Student: The target is an MmcQ/YjbR family DNA-binding protein from Pseudomonadota.

Target sequence: MITRSEIFDYAEKKFDAKPDYPFEKFPHYAVLRHSDDDRWFGLVMDVAKDKLGLDGEGTVEVIDIKCHPQKVDDLKSKPGFRPAYHMNKEHWLTVVLDGSVSKDELFALLDESYELTK

Starting nanobody: EVQLVESGGGLVQAGGSLRLFCAASGFTVSSYDMAWLRQAPGKRREWVATILTSGSTLYADSVKDRFTISRDNAKNTVSLQMNSLKPEDTAIYFCARSDSDPDLRGYGGFDYWGQGTQVTVSS

Predicted starting complex, target first:
Amino acid sequence: MITRSEIFDYAEKKFDAKPDYPFEKFPHYAVLRHSDDDRWFGLVMDVAKDKLGLDGEGTVEVIDIKCHPQKVDDLKSKPGFRPAYHMNKEHWLTVVLDGSVSKDELFALLDESYELTK
Amino acid sequence: EVQLVESGGGLVQAGGSLRLFCAASGFTVSSYDMAWLRQAPGKRREWVATILTSGSTLYADSVKDRFTISRDNAKNTVSLQMNSLKPEDTAIYFCARSDSDPDLRGYGGFDYWGQGTQVTVSS
């Protein structure tokens, strides 16, 4: 099961991007930004499971990534994916960090998000 | 190609007014929440104001009642009327297209912004 720390390590090594926490009201929400223009390519959140239509109590870690609209439509109802939480639902996708999505698949989606936000 | 081009900045005395303009191309401004951000030297980019697709407007507390965001759909532009300017309003002002919902306002999910226009308020 991939963790936010592993995502942050990957983003730092691959993109020279470090997380920042710009939301006073949501101190655990982290943004991955392009270093040259501050565009977002990832938004990491801890979200109550019922906000995502998931069974169980408590919260789950998620990452929002930018995605082609066709891919959003294809994935948003599959295990480990949800319509984007807090981001544009046409162009972003929520990935639930519960083990349903492999590390390799998540990093591929993150790479794509980085390229789409360039 | 999405482009945002800011203009109307300049040097103004404290208490004065300026109007900023943002010309958009490659998309329709009324189809997105549009915002003004600003960045003073050595500081983080700060959210100033947003106009929603509905036409409703939101403002940071520091500019409320002094600044007015508006949209001209016929010209595909967004404007920021800035009144009662203070030296602390000195910054580069950016027009931005929002990609996030209002709960994340301030910093969230802007996918495009322009080069910015400098506003300098002298005391």
């Amino acid at each position: 099961m991939i963790t936010r720390s592993e995502i942050f390590d990957y983003a730092e090594k691959k993109f020279d991007a470090k997380p920042d926490y710009p939301f006073e009201k949501f101190p655990h929400y982290a943004v991955l930004r392009h270093s040259d223009d501050d565009r977002w390519f990832g938004l990491v959140m801890d979200v109550a499971k019922d906000k995502l239509g998931l069974d169980g109590e408590g919260t789950v870690e998620v990452i929002d990534i930018k995605c082609h609209p066709q891919k959003v439509d294809d994935l948003k109802s599959k295990p480990g994916f949800r319509p984007a939480y807090h981001m544009n639902k046409e162009h972003w996708l929520t990935v639930v960090l519960d083990g349903s999505v492999s590390k390799d698949e998540l990093f591929a989606l993150l790479d794509e998000s980085y390229e789409l936000t360039k | 190609e999405v482009q945002l081009v800011e203009s109307g900045g300049g040097l103004v005395q404290a208490g004065g007014s300026l109007r900023l303009f943002c010309a958009a191309s490659g998309f329709t401004v009324s189809s997105y929440d549009m915002a003004w951000l600003r960045q003073a030297p050595g500081k983080r980019r700060e959210w100033v104001a947003t106009i929603l697709t509905s036409g409703s407007t939101l403002y940071a507390d520091s500019v409320k009642d002094r600044f007015t965001i508006s949209r001209d759909n016929a010209k595909n532009t967004v404007s920021l009327q800035m009144n009662s300017l203070k030296p602390e309003d000195t910054a580069i002002y950016f027009c931005a297209r929002s990609d996030s919902d209002p709960d994340l306002r301030g910093y969230g999910g802007f996918d495009y912004w322009g080069q910015g226009t400098q506003v300098t308020v002298s005391s």

All structures and binding outcomes here are predictions from modeled complexes, not measurements.

Is G108I, numbering sequentially along the binder, harmful or helpful?

Tutor: Harmful, the predictions suggest. Neither the start nor this CDR3 variant docks convincingly, so contacts cannot tell us why. The start remains the incumbent, the design to beat.

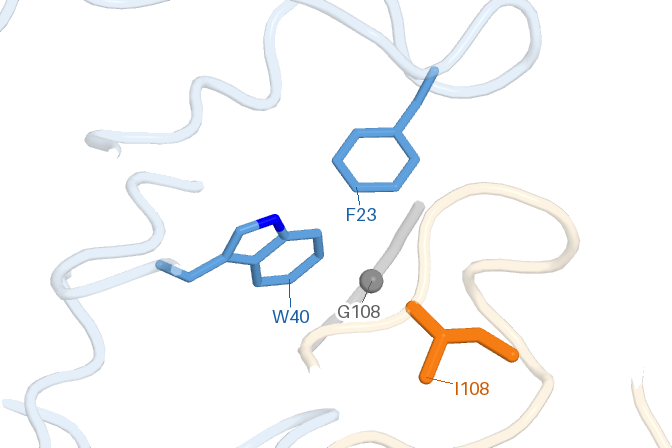
G108I near target Phe23 and Trp40, with the old side chain gray, the new one orange and target residues blue. Each close-up shows one of several predicted models, with close polar atoms joined by dashes; some don't hold up in repeat predictions, and the text doesn't count them.

Student: How does G108F affect affinity?

Tutor: Predicted affinity decreases. An aromatic ring here also leaves the binder without a reliable placement, and Gly108 stays.

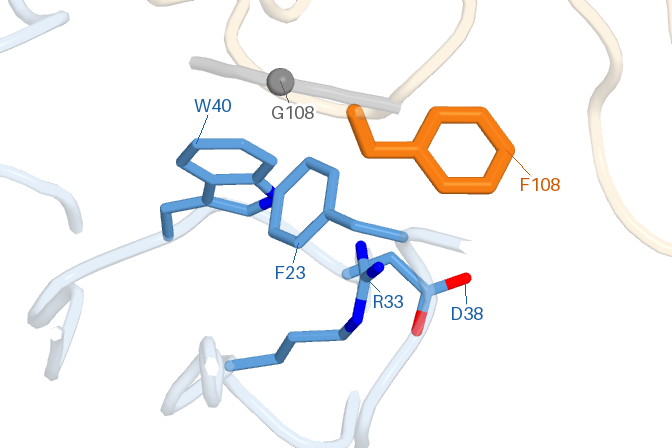
G108F near target Phe23, Arg33, Asp38 and Trp40.

Student: If the binder carried L104T, would binding get stronger?

Tutor: No, it is expected to weaken. Threonine offers less hydrophobic surface at this CDR3 position, which may matter, but the docking is too uncertain to say.

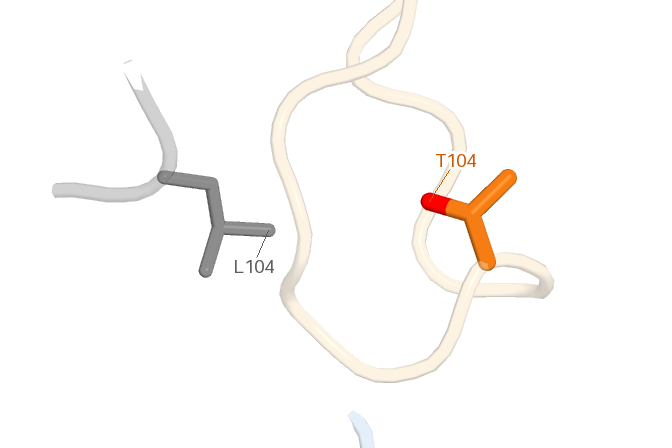
L104T, with the old binder laid onto the new pose.

Student: What consequence does Y107G have?

Tutor: Modeled binding becomes far stronger, making this design the incumbent. With tyrosine the complex is ill-defined; with glycine, the CDR3 backbone at 107 hydrogen-bonds to target Arg33 and Trp40. Shedding the ring probably lets the loop approach closely, or bend in a way that glycine permits.

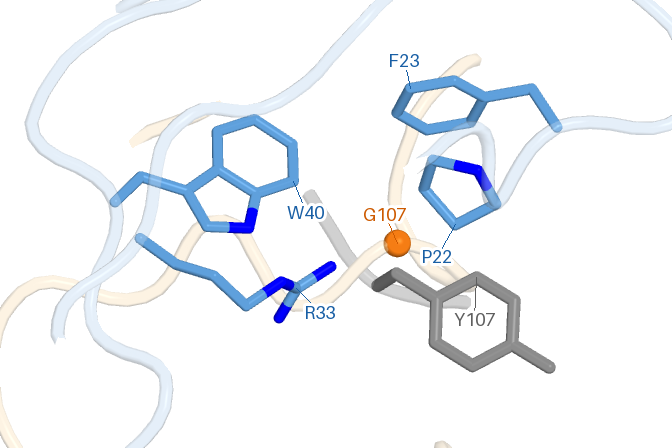
Y107G beside target Pro22, Phe23, Arg33 and Trp40.

Student: Explain what G109Y does.

Tutor: It greatly impairs predicted binding. Gly109 in CDR3 only grazes target Trp40, whereas tyrosine rests against Trp40, Met87 and Trp92 and hydrogen-bonds to Arg39. Binder Asp99 also gains contact with target Asn88, but loses its salt bridge to Lys66, and binder Gly107 loses its backbone bonds. Fitting the ring in seems to displace more valuable interactions.

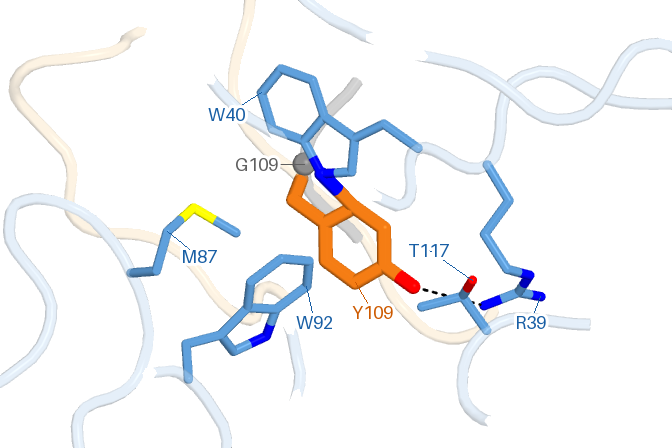
G109Y among target Arg39, Trp40, Met87 and Trp92.

Student: Are D103E and G106P together harmful or helpful?

Tutor: Very harmful, as modeled. In CDR3, Asp103 lies against target Phe26 and His86, which Glu103 hardly reaches. Position 106 has no lasting contact either way. Hydrogen bonds from binder Asp99 to target Asn88 and from the binder's Gly108 backbone to target Trp40 disappear. Proline may distort the loop, but this design cannot separate the two changes.

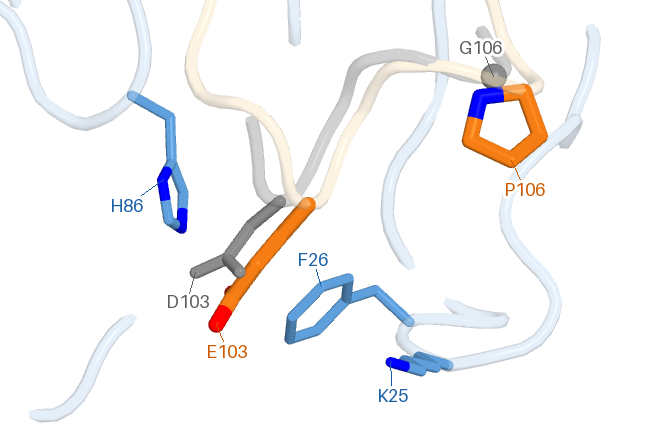
D103E and G106P with target Lys25, Phe26 and His86.

Student: Evaluate the effect of D99L with G108W.

Tutor: Computed affinity falls sharply, and no dependable pose remains. In the incumbent's CDR3, Asp99 forms a salt bridge with target Lys66 and hydrogen-bonds to Asn88 and Trp92, while the Gly108 backbone bonds to target Trp40. Leucine cannot replace the charge, and tryptophan may crowd the loop. Either could be responsible.

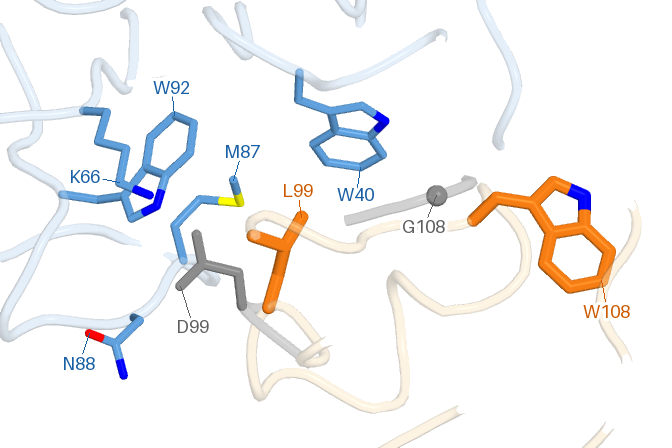
D99L and G108W with target Trp40, Lys66, Asn88 and Trp92.

Student: Would V29F make binding stronger?

Tutor: No, predicted binding stays about the same, and the incumbent stands. That fits a CDR1 position where neither valine nor phenylalanine consistently touches the target.

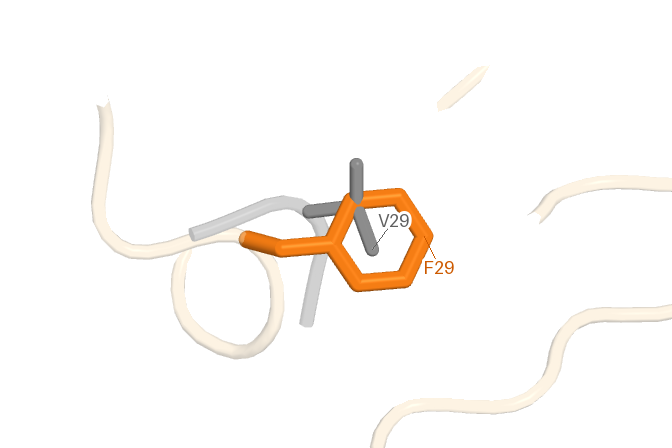
V29F on the binder.

Student: What follows from L104I?

Tutor: Binding is predicted to become much weaker. Both isomers nestle among target Phe23, Phe26, Tyr29, Trp40 and His86, but neighboring binder Asp103 loses contact with Phe26. Those contacts hardly explain so large a drop. Perhaps isoleucine, branching closer to the backbone, fits this aromatic pocket less comfortably.

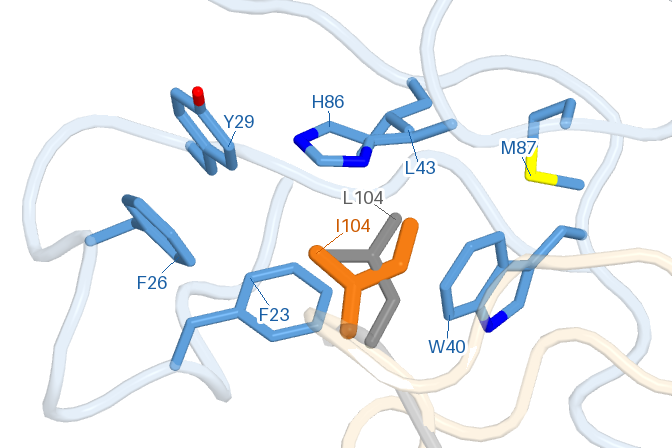
L104I among target Phe23, Phe26, Tyr29, Trp40 and His86.

Student: What does G109D do to binding?

Tutor: It severely impairs modeled binding. Where glycine just brushes target Trp40, aspartate presses against it and hydrogen-bonds to its backbone. Elsewhere in the binder, Asp99 loses a hydrogen bond to target Asn88, Gly107 its bond to Arg33, and Asp103 its contact with Phe26. As with tyrosine, a side chain here appears to gain local contacts at the loop's expense.

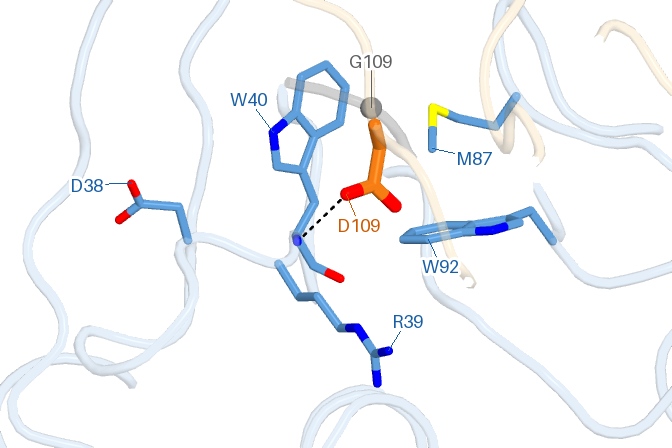
G109D near target Asp38, Arg39, Trp40 and Met87.

Student: Is S100D with D111P harmful or helpful?

Tutor: Very harmful, by prediction, and the docking becomes uncertain. In the incumbent's CDR3, Ser100 touches target Met87, and the Asp111 backbone hydrogen-bonds to target Arg39. A charge beside methionine may be costly, and proline restricts the backbone and removes its amide hydrogen. Their separate effects are unknown.

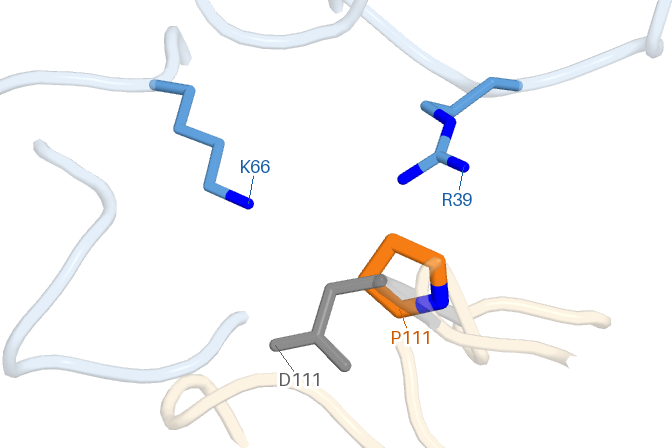
D111P laid onto the earlier design's pose, with target Arg39 and Lys66.

Student: How does affinity respond to D101Q with Y112D?

Tutor: Expected affinity drops steeply, with no convincing complex left. Both sit in CDR3: Asp101 lies against target His86 and hydrogen-bonds to it, including backbone to backbone, while Tyr112 has no stable target contact. Disturbing the hold on His86 is plausible, though Tyr112 could support the loop's shape.

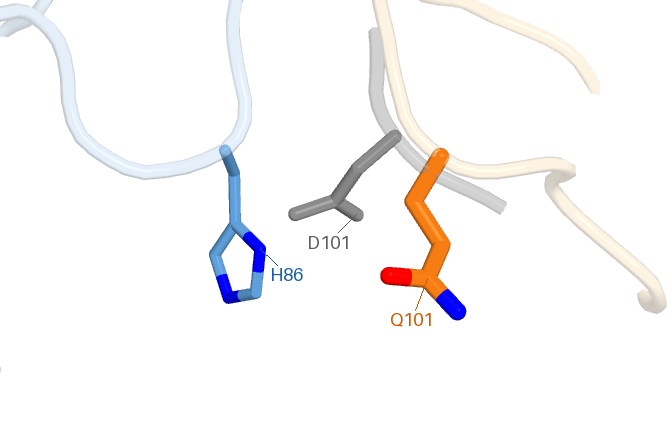
D101Q laid onto the earlier design's pose, with target His86.

Student: If the binder carried V29F and D103E, would binding get stronger?

Tutor: Yes, it is predicted to, and both changes join the incumbent. Phe29 still has no steady target contact. Glu103 keeps aspartate's contact with target Phe26 but not His86, and binder Asp99 loses a hydrogen bond to target Asn88, so contacts do not explain the gain. V29F alone is neutral, which points to Glu103 or the combination, and casts suspicion on Pro106 in the earlier pair.

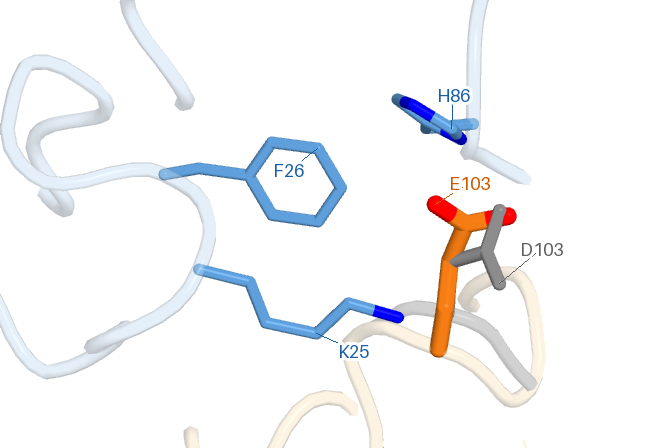
D103E beside target Lys25, Phe26 and His86.

Student: What consequence does G107H have?

Tutor: Computed binding becomes far weaker. Histidine keeps the backbone bonds to target Arg33 and Trp40 and adds contact with Pro22 and Phe23. However, binder framework residues Arg45 and Trp113 both lose their hold on target Asp37. As the tyrosine result also suggests, a ring here may keep the binder from seating well.

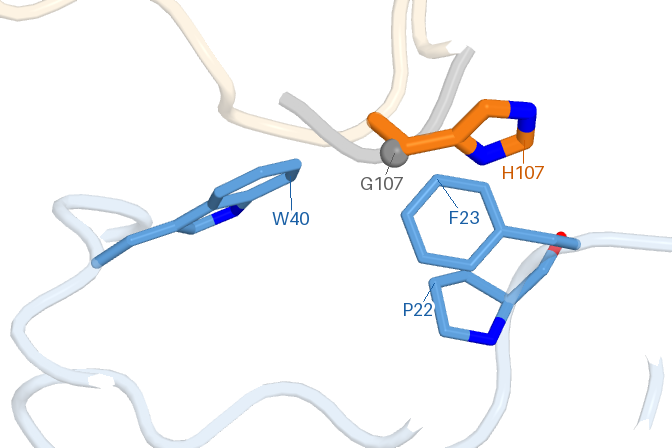
G107H beside target Pro22, Phe23 and Trp40.

Student: Explain what D101P with G106P does.

Tutor: It badly impairs predicted binding and leaves no trustworthy pose. Proline lacks both the carboxylate and the amide hydrogen of Asp101, so it probably disrupts the bonds to target His86. Gly106 has no persistent contact but may supply needed flexibility. Neither change can be singled out.

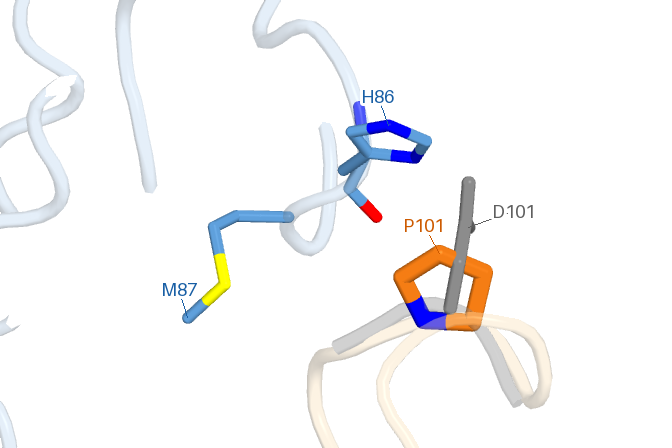
D101P near target His86 and Met87.

Student: Is S100P harmful or helpful?

Tutor: Very harmful, the predictions indicate. Ser100 sits against target Trp40 and Met87 in the incumbent, while the proline design finds no settled placement. Its binder neighbors, Asp99 and Asp101, both bond to the target's backbone, and a rigid ring between them may spoil that alignment.

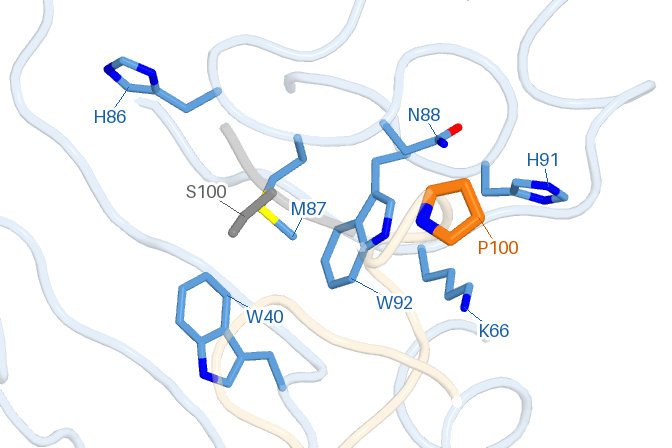
S100P laid onto the earlier design's pose, with target Trp40, His86, Met87 and Asn88.

Student: Evaluate the effect of R105A on affinity.

Tutor: Predicted affinity increases, and this design becomes the incumbent. Neither arginine nor alanine steadily touches the target from this CDR3 position, so contacts offer no explanation. Removing a long, charged side chain might favor the loop's bound shape.

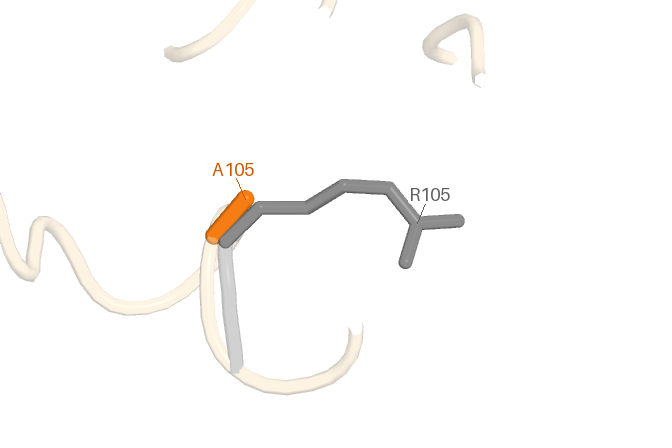
R105A on the binder.

Student: Which design ranks highest overall?

Tutor: The one carrying V29F, D103E, R105A and Y107G, which is predicted to bind far better than the start and has a confidently modeled interface.

Its sequence: EVQLVESGGGLVQAGGSLRLFCAASGFTFSSYDMAWLRQAPGKRREWVATILTSGSTLYADSVKDRFTISRDNAKNTVSLQMNSLKPEDTAIYFCARSDSDPELAGGGGFDYWGQGTQVTVSS

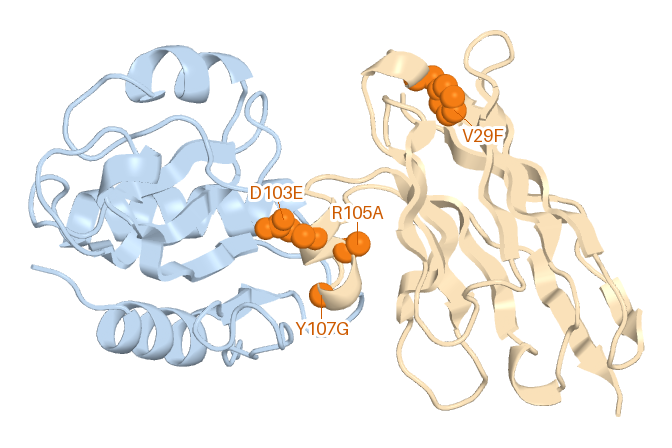
The whole final complex, with the target pale blue, the binder pale orange and side chains that differ from the start as orange spheres.

Student: What does this target want from a binder?

Tutor: The predictions favor an interface carried by CDR3. Leucine at 104 fills the target's aromatic pocket, where even isoleucine fares poorly, and Glu103 leans on target Phe26. Aspartates at 99 and 111 pair with target Lys66, another at 101 holds His86, and a small serine at 100 fits against Met87. From the binder's framework, Arg44 forms a salt bridge with target Asp38, despite lying near the like-charged Arg33, while Arg45 and Trp113 engage target Asp37.

Much of the recognition runs through the binder's backbone, and the predictions favor glycine at 107 through 109, with alanine over arginine at 105. They argue against bulk in that glycine stretch, even when it adds contacts, and against proline at 100. Prolines at 101, 106 and 111 also look risky, though they appear only alongside other changes.